Engineer: The target is a DinB-like domain-containing protein from Paenibacillaceae.

Target sequence: MNKKELLLHEWDICYDKEDWFPPLCEALKGVTEAEADWRPEGAAANTIRETVRHLTFYKERSLKRLSGENPHYPDGLTNDDTFAAYGERVETWEEEAARLEHVHKAVRAALAELSEDDLERPLTKTTIALTVTSLVVHDAYHIGQIVQIRKLQGSWPARRSFD

Starting minibinder: GLAALSEFEAFLAIYNVRYDRALELLAAERGVPLDDHEVLFQADNQANNFASDGIAEVRELRRRGASDDEVDALIEEILREAEQ

Here is the predicted structure of the unmutated complex.
Amino acid sequence: MNKKELLLHEWDICYDKEDWFPPLCEALKGVTEAEADWRPEGAAANTIRETVRHLTFYKERSLKRLSGENPHYPDGLTNDDTFAAYGERVETWEEEAARLEHVHKAVRAALAELSEDDLERPLTKTTIALTVTSLVVHDAYHIGQIVQIRKLQGSWPARRSFD
Amino acid sequence: GLAALSEFEAFLAIYNVRYDRALELLAAERGVPLDDHEVLFQADNQANNFASDGIAEVRELRRRGASDDEVDALIEEILREAEQ
Repeated sequence: MNKKELLLHEWDICYDKEDWFPPLCEALKGVTEAEADWRPEGAAANTIRETVRHLTFYKERSLKRLSGENPHYPDGLTNDDTFAAYGERVETWEEEAARLEHVHKAVRAALAELSEDDLERPLTKTTIALTVTSLVVHDAYHIGQIVQIRKLQGSWPARRSFD
Repeated sequence: GLAALSEFEAFLAIYNVRYDRALELLAAERGVPLDDHEVLFQADNQANNFASDGIAEVRELRRRGASDDEVDALIEEILREAEQ
């Protein structure tokens, strides 16, 4: 297994390939608008929607950097701001979940086109390979938070639909 | 010279100088270590924006048909500004 194959394998585990933890598609399965906006008690607690925004932000930034684009971000932007609505768009939960899926798959497609030598190129402070491994660990970290929120709100495992 | 760098290599050179300076300034201003999470995030953002602006200037200068010496001088000026 070469480095690209390993990174693609790990990337898939984050979204739609079951392994040691639920992938994002399973962790988010059946989450309603109300459940996405439910806030655990605690001053620093984030909602599922806010956490999904945060994941999407870093994946979109990485995707742009992989394509050679380095767009401006607002001066004074903080990491905490990435949990809030970024920009002027108002999106439904379904739209935000779809945006996360879209960018995850776009990064996969970009990664699949890279050579082994490309993976060692710097992206900013670290190589493309190290950036991808960091995003994988970041997904696993926040998936754990999402599942914990669902346990606390009573929506884990996902409920059956009664249509 | 600096004009021989690819556009991406020039971006990284400018980015790295600004990033290191931004870390120093932000950490000192806030009284926190250089590896503070928010300082690292904001240094990255400042460095990204600064280097992107610098590269846009270099692109424009090249579009006008500038010599390698003129491009070298511009990149050197941007690098000096990145340290401020």

Analyst: All structures and binding changes here are computed predictions, unconfirmed by measurement.

Engineer: The first trial is Q42N, where the binder's glutamine grazes target loop residues G76, L77 and T78. Is that bad news for binding?

Analyst: Yes, predicted binding suffers. The shorter asparagine hydrogen-bonds to the target's L77 backbone, so the contacts don't explain the drop. The starting design remains the current lead.

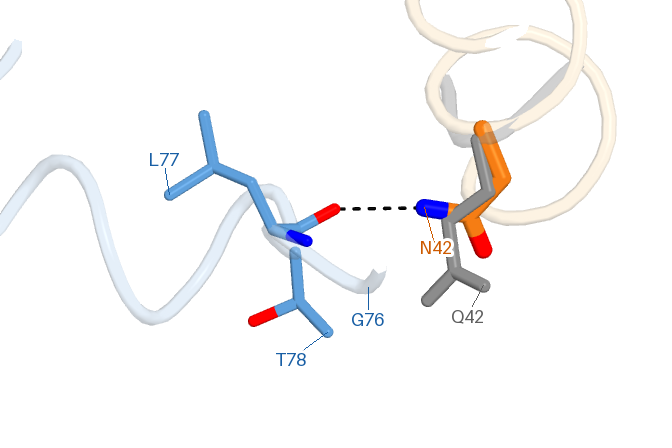
Binder mutation Q42N beside target G76, L77 and T78, with the old side chain gray, the new one orange and target residues blue. Dashes in these pictures mark polar contacts in a single prediction; the discussion ignores those that don't recur across predictions.

Engineer: Binder F11 rests against target N70, and binder N48 hydrogen-bonds to the target's P71 backbone. Would I regret ordering F11S with N48V?

Analyst: Probably; modelled binding gets worse. The serine bonds to target N70 and the valine meets target P71 and Y73, while binder N45 switches backbone partners and binder N49 loses its bond to target D75. Either mutation could be responsible.

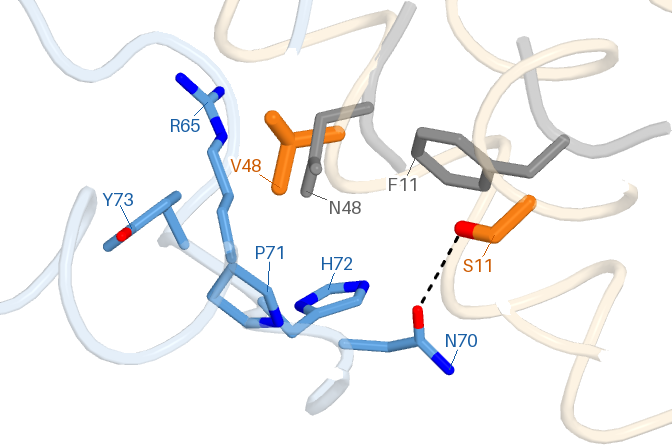
N48V and F11S near target N70, P71 and Y73.

Engineer: Does F11V with D53E improve affinity? The phenylalanine touches target N70, and the aspartate hydrogen-bonds to target H72.

Analyst: No, predicted affinity drops. Valine still reaches N70, but the longer glutamate only skims H72. The lost bond or the lost ring may matter.

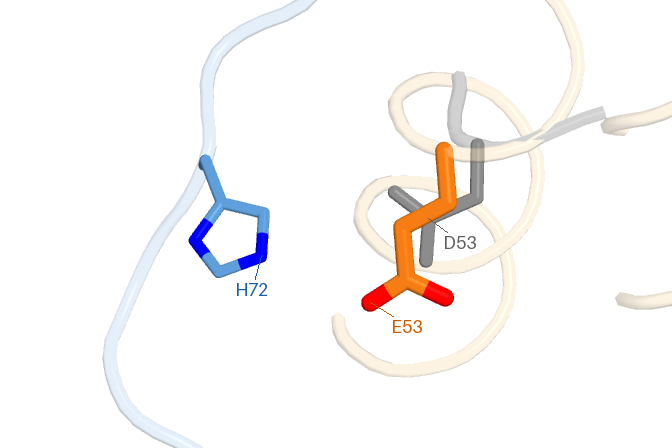
D53E beside target H72.

Engineer: Y15, on the binder's first helix, leans on target T124. Real talk, is Y15F bad news?

Analyst: No, the prediction is neutral, and the mutation isn't kept. The ring still meets T124, suggesting the hydroxyl is dispensable.

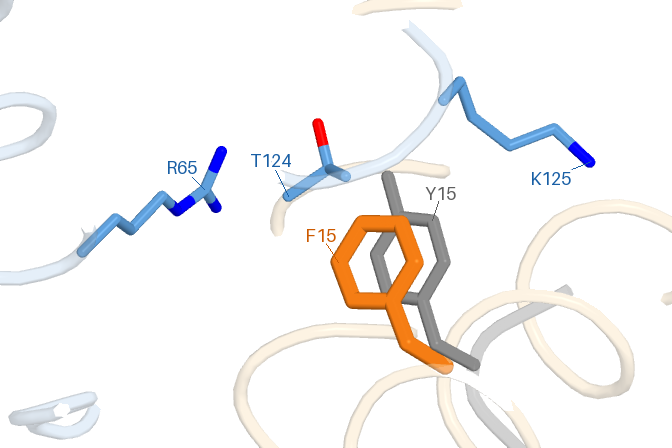
Y15F among target R65, T124 and K125.

Engineer: F41, on the binder's second helix, nestles among target F57, Y58, L77, T78, N79 and T82. Is F41M something I'd regret?

Analyst: Probably; computed binding weakens. Methionine keeps the target's L77, T78 and N79 but loses F57, Y58 and T82. A broad aromatic ring likely fills this partly aromatic pocket better than a flexible chain.

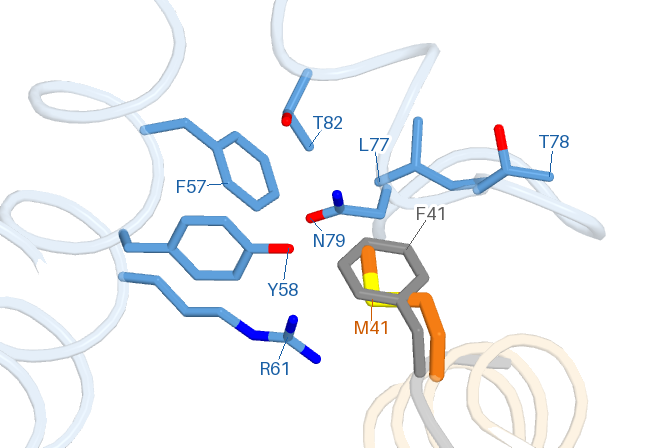
F41M among target F57, Y58, L77, T78, N79 and T82.

Engineer: Binder Y15 contacts target T124, and binder S52 bonds to the target's N70 backbone. Can you tell me whether Y15Q with S52N improves affinity?

Analyst: It is predicted to lower it. The asparagine keeps the bond and adds packing, while the glutamine hardly reaches T124. Losing the ring is a plausible cause, though the pair doesn't isolate it.

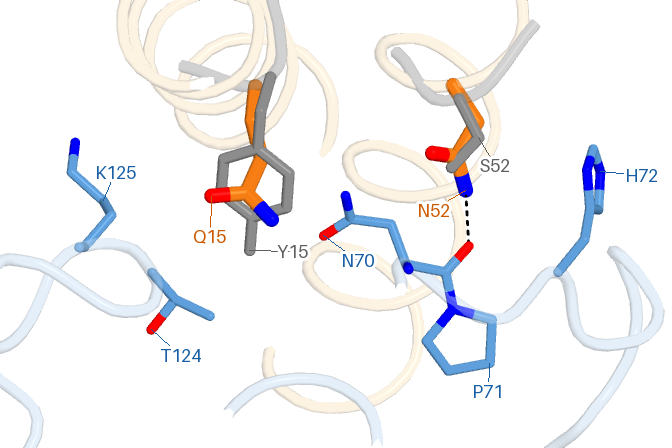
S52N and Y15Q with target N70 and T124.

Engineer: Binder F8 brushes target R121, P122 and L123, while binder N49 bonds with target H72, D75 and the Y73 backbone. Is F8R with N49T bad news?

Analyst: Yes, binding is expected to suffer. Arginine bonds to the target's L123 backbone, but threonine holds only H72, and binder S52 and D53 lose their hydrogen bonds. The thinner polar network may outweigh anything arginine adds.

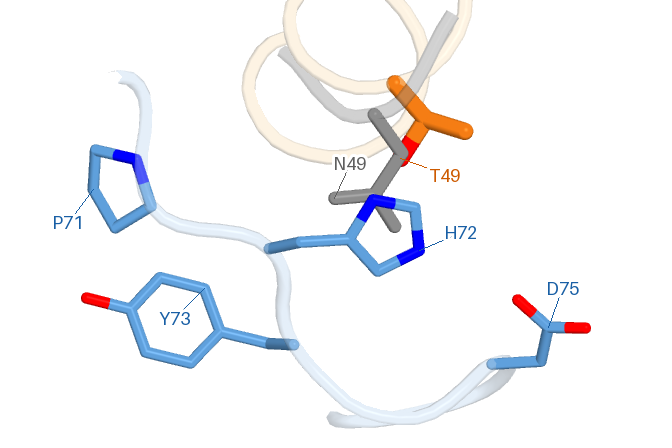
N49T beside target H72, Y73 and D75.

Engineer: Binder N45 hydrogen-bonds to the target's P74 backbone. Would I regret N45V?

Analyst: Not really; predicted binding is about the same. Valine settles against target L77, perhaps making up for the lost bond with nonpolar contact.

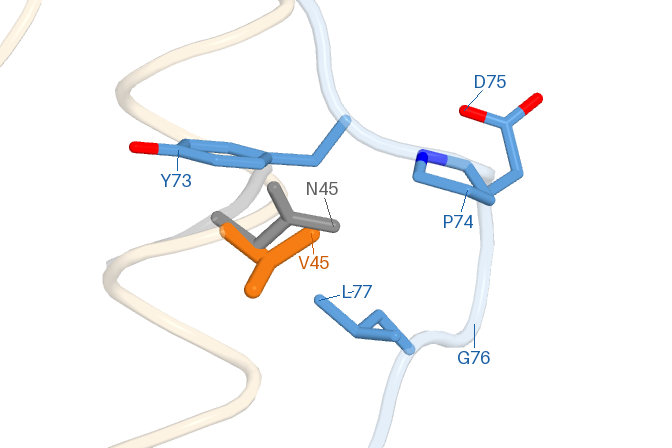
N45V near target P74 and L77.

Engineer: Back at the binder glutamine that grazes target G76, L77 and T78, does Q42T improve affinity?

Analyst: No, modelled affinity is steady. Threonine bonds to the target's L77 backbone, and binder E38 and Q46 gain backbone bonds while binder S52 loses one. Extra hydrogen bonds need not help, since polar groups give up water to form them. The starting design is still the current lead.

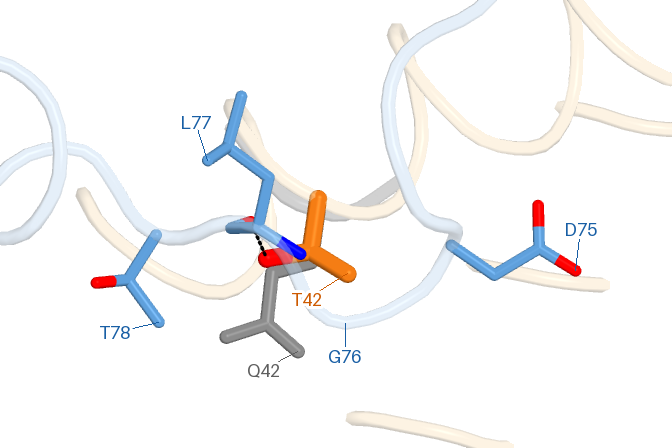
Q42T alongside target D75, G76, L77 and T78.

Engineer: Is F8H with Y15F bad news? The old residues skim the target's R121 to L123 and rest on its T124, respectively.

Analyst: No, good news: predicted binding rises, and both mutations enter the current lead. Histidine lightly touches target P122 and L123, and the new phenylalanine meets target T124 and K125. Y15F alone is neutral, which points to F8H or the combination, though histidine's sparse contacts don't show why.

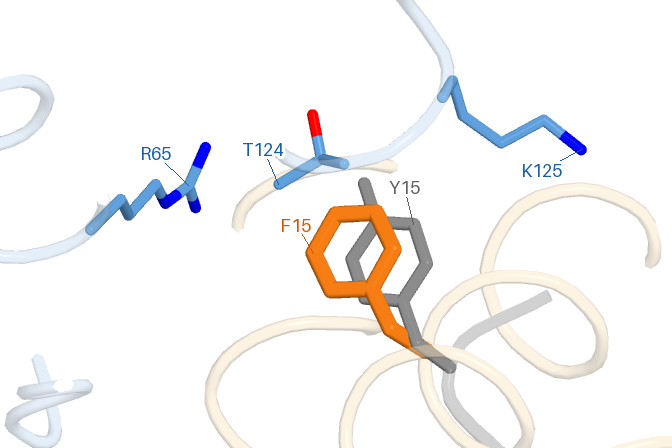
Y15F with target R65, T124 and K125.

Engineer: In this lead, binder N48 bonds to target R65 and the P71 backbone. Would I regret ordering N48Y?

Analyst: No, it improves computed binding and is carried forward. Tyrosine lies against target R65, N70 and T124 and bonds to the E69 backbone. Its large ring and hydroxyl probably help by bridging separate stretches of the target, even though binder F11 loses contact with N70.

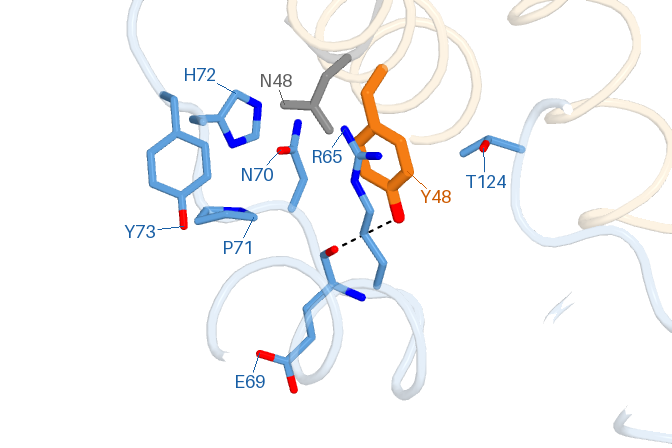
N48Y among target R65, E69, N70, P71 and T124.

Engineer: Binder H8 now hydrogen-bonds to the target's P122 backbone. Does H8Q improve affinity?

Analyst: No, predicted affinity holds steady, so histidine stays. Glutamine makes the same bond, suggesting either donor serves.

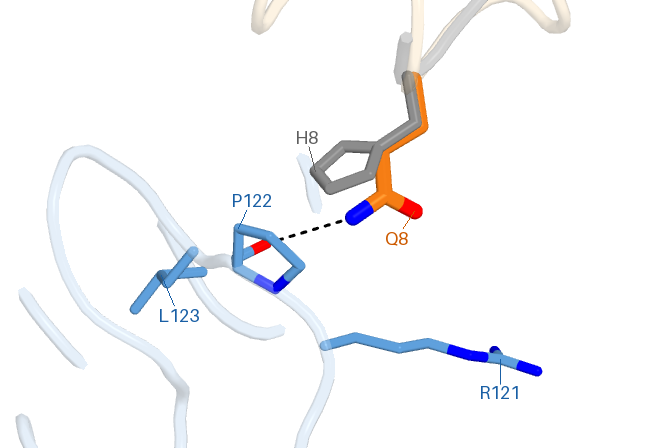
H8Q beside target R121, P122 and L123.

Engineer: Binder D53 bonds to target H72. Is D53N bad news for binding?

Analyst: No, it's neutral news in the prediction, and aspartate stays. Asparagine scarcely contacts H72, so that bond and the negative charge seem to matter little in this lead.

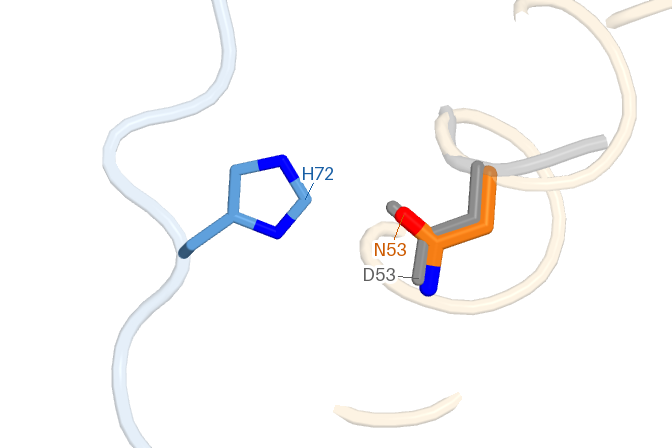
D53N next to target H72.

Engineer: Would I regret N49H with D53S? Binder N49 now bonds to target N70, D75 and the Y73 backbone, and both old residues contact target H72.

Analyst: Probably; modelled binding gets worse. Both new residues bond to N70, and histidine lies against N70 and H72, but the position's links to D75 and Y73 vanish. Asparagine's compact amide may suit this loop best, although neither of its replacements comes alone.

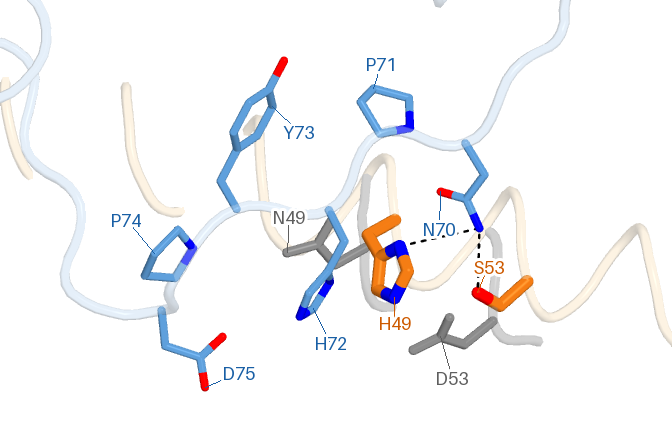
N49H and D53S along target N70, H72, Y73 and D75.

Engineer: Binder E38 sits against target T78 and N79 and bonds to the N79 and D80 backbone, close to D80's like charge. Does E38V improve affinity when paired with D53N, at the contact with target H72?

Analyst: No, predicted affinity drops sharply. No reliable bound arrangement emerges, so the new contacts are unknown. D53N alone is neutral, which implicates E38V. Valine's side chain cannot make those backbone bonds, which likely outweigh the charge repulsion.

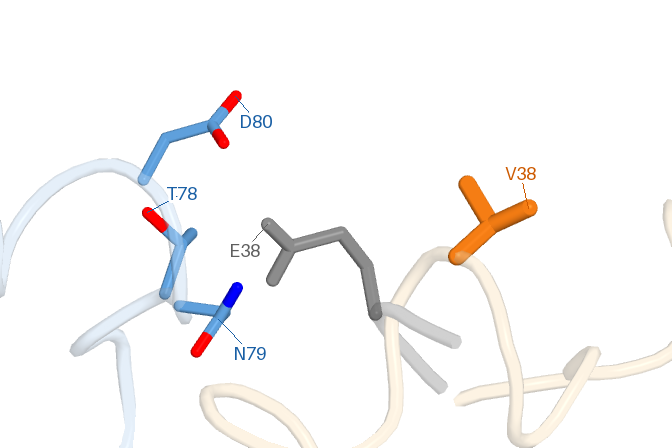
E38V laid onto the earlier design's pose, near target T78, N79 and D80.

Engineer: Binder Q42 touches target T78, and binder Q46 touches target D75 and bonds to its backbone. Real talk, is Q42V with Q46M bad news?

Analyst: No, expected binding is about level, and the current lead stands. Valine and methionine keep the same packing partners without the D75 bond, so simple contact may be enough here.

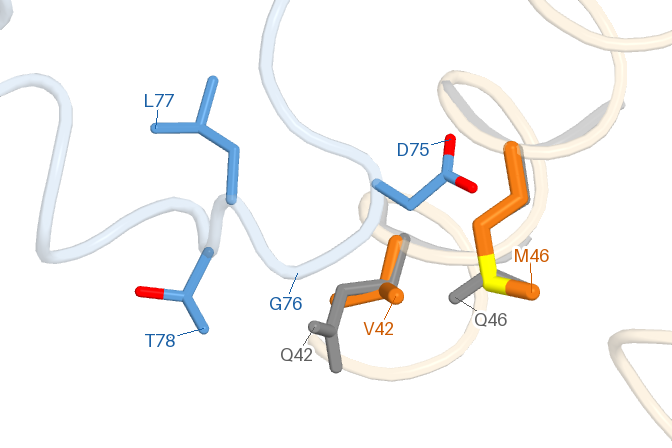
Q42V and Q46M beside target D75 and T78.

Engineer: Binder Y48 spans target R65, E69, N70 and T124, and binder S52 bonds to target N70. Is Y48Q with S52A an order I'd regret?

Analyst: Probably; predicted binding falls. Glutamine bonds to target R65 and the P71 backbone, as the earlier asparagine does, and alanine touches N70 without a bond. Losing the tyrosine bridge fits the N48Y result, but S52A may contribute.

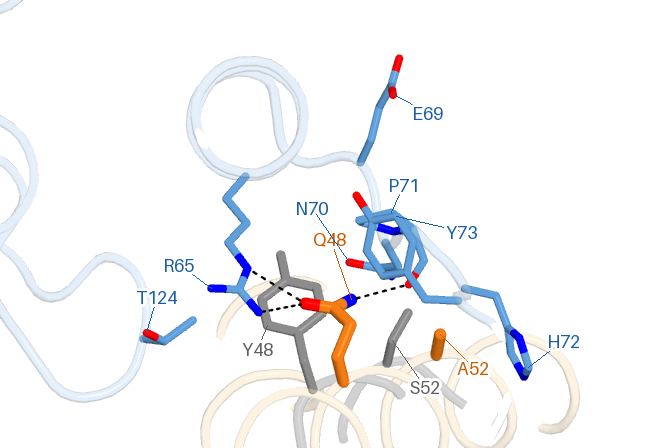
Y48Q and S52A among target R65, E69, N70, P71 and T124.

Engineer: Binder E38 holds the target's N79 and D80 backbone, and binder D44 forms salt bridges with target R61 and R65. Does E38Q with D44L improve affinity?

Analyst: No, computed affinity falls steeply, and the binder can't be placed with confidence. Leucine cannot form salt bridges, and glutamine may accept backbone hydrogen bonds less strongly than glutamate. Their shares of the loss can't be separated.

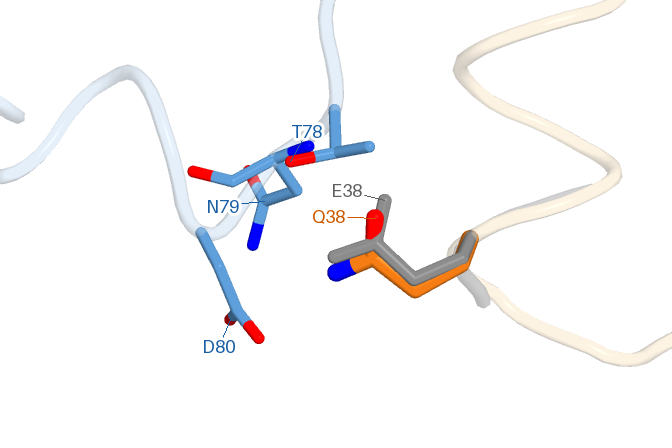
E38Q laid onto the earlier design's pose, beside target T78, N79 and D80.

Engineer: Which design comes out best overall?

Analyst: The one carrying F8H, Y15F and N48Y. It is predicted to bind far better than the start, with a confidently modelled interface.

Final sequence: GLAALSEHEAFLAIFNVRYDRALELLAAERGVPLDDHEVLFQADNQAYNFASDGIAEVRELRRRGASDDEVDALIEEILREAEQ

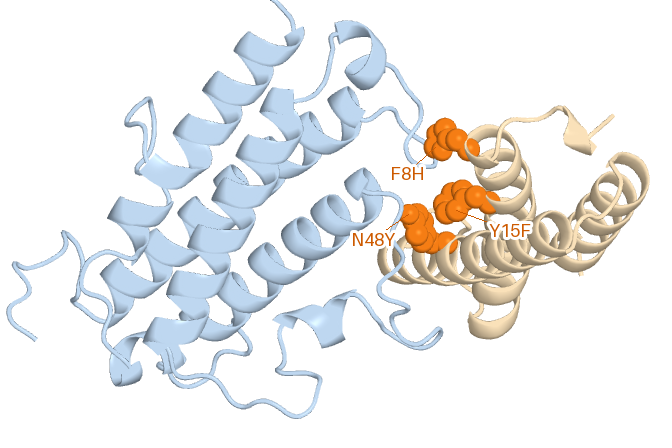
The final complex, with the target pale blue, the binder pale orange and the side chains changed by F8H, Y15F and N48Y as orange spheres.

Engineer: What does this target want from a binder?

Analyst: On the binder's second helix, the predictions favor two aromatics: F41 in the pocket by target F57 and Y58, and Y48 bridging target R65, N70 and T124. Around them, they favor binder E38 for the target's N79 and D80 backbone, binder D44 facing target R61 and R65, and binder N49 bonding along the target loop from N70 to D75. The case for those last two rests on paired mutations.

On the first helix, they favor a ring at position 15 against target T124, with histidine or glutamine at 8 near target P122. Binder L12 also meets that loop, and binder N16, Y19 and D20 engage target K125, but no trial varies them.

Binder positions 42, 45, 46 and 53 look more tolerant, though Q42N lowers predicted binding. The predictions argue against giving up the rings at binder positions 15, 41 and 48 or thinning the bonds around binder N49, and most strongly against replacing binder E38 with valine or neutralizing E38 and D44 together.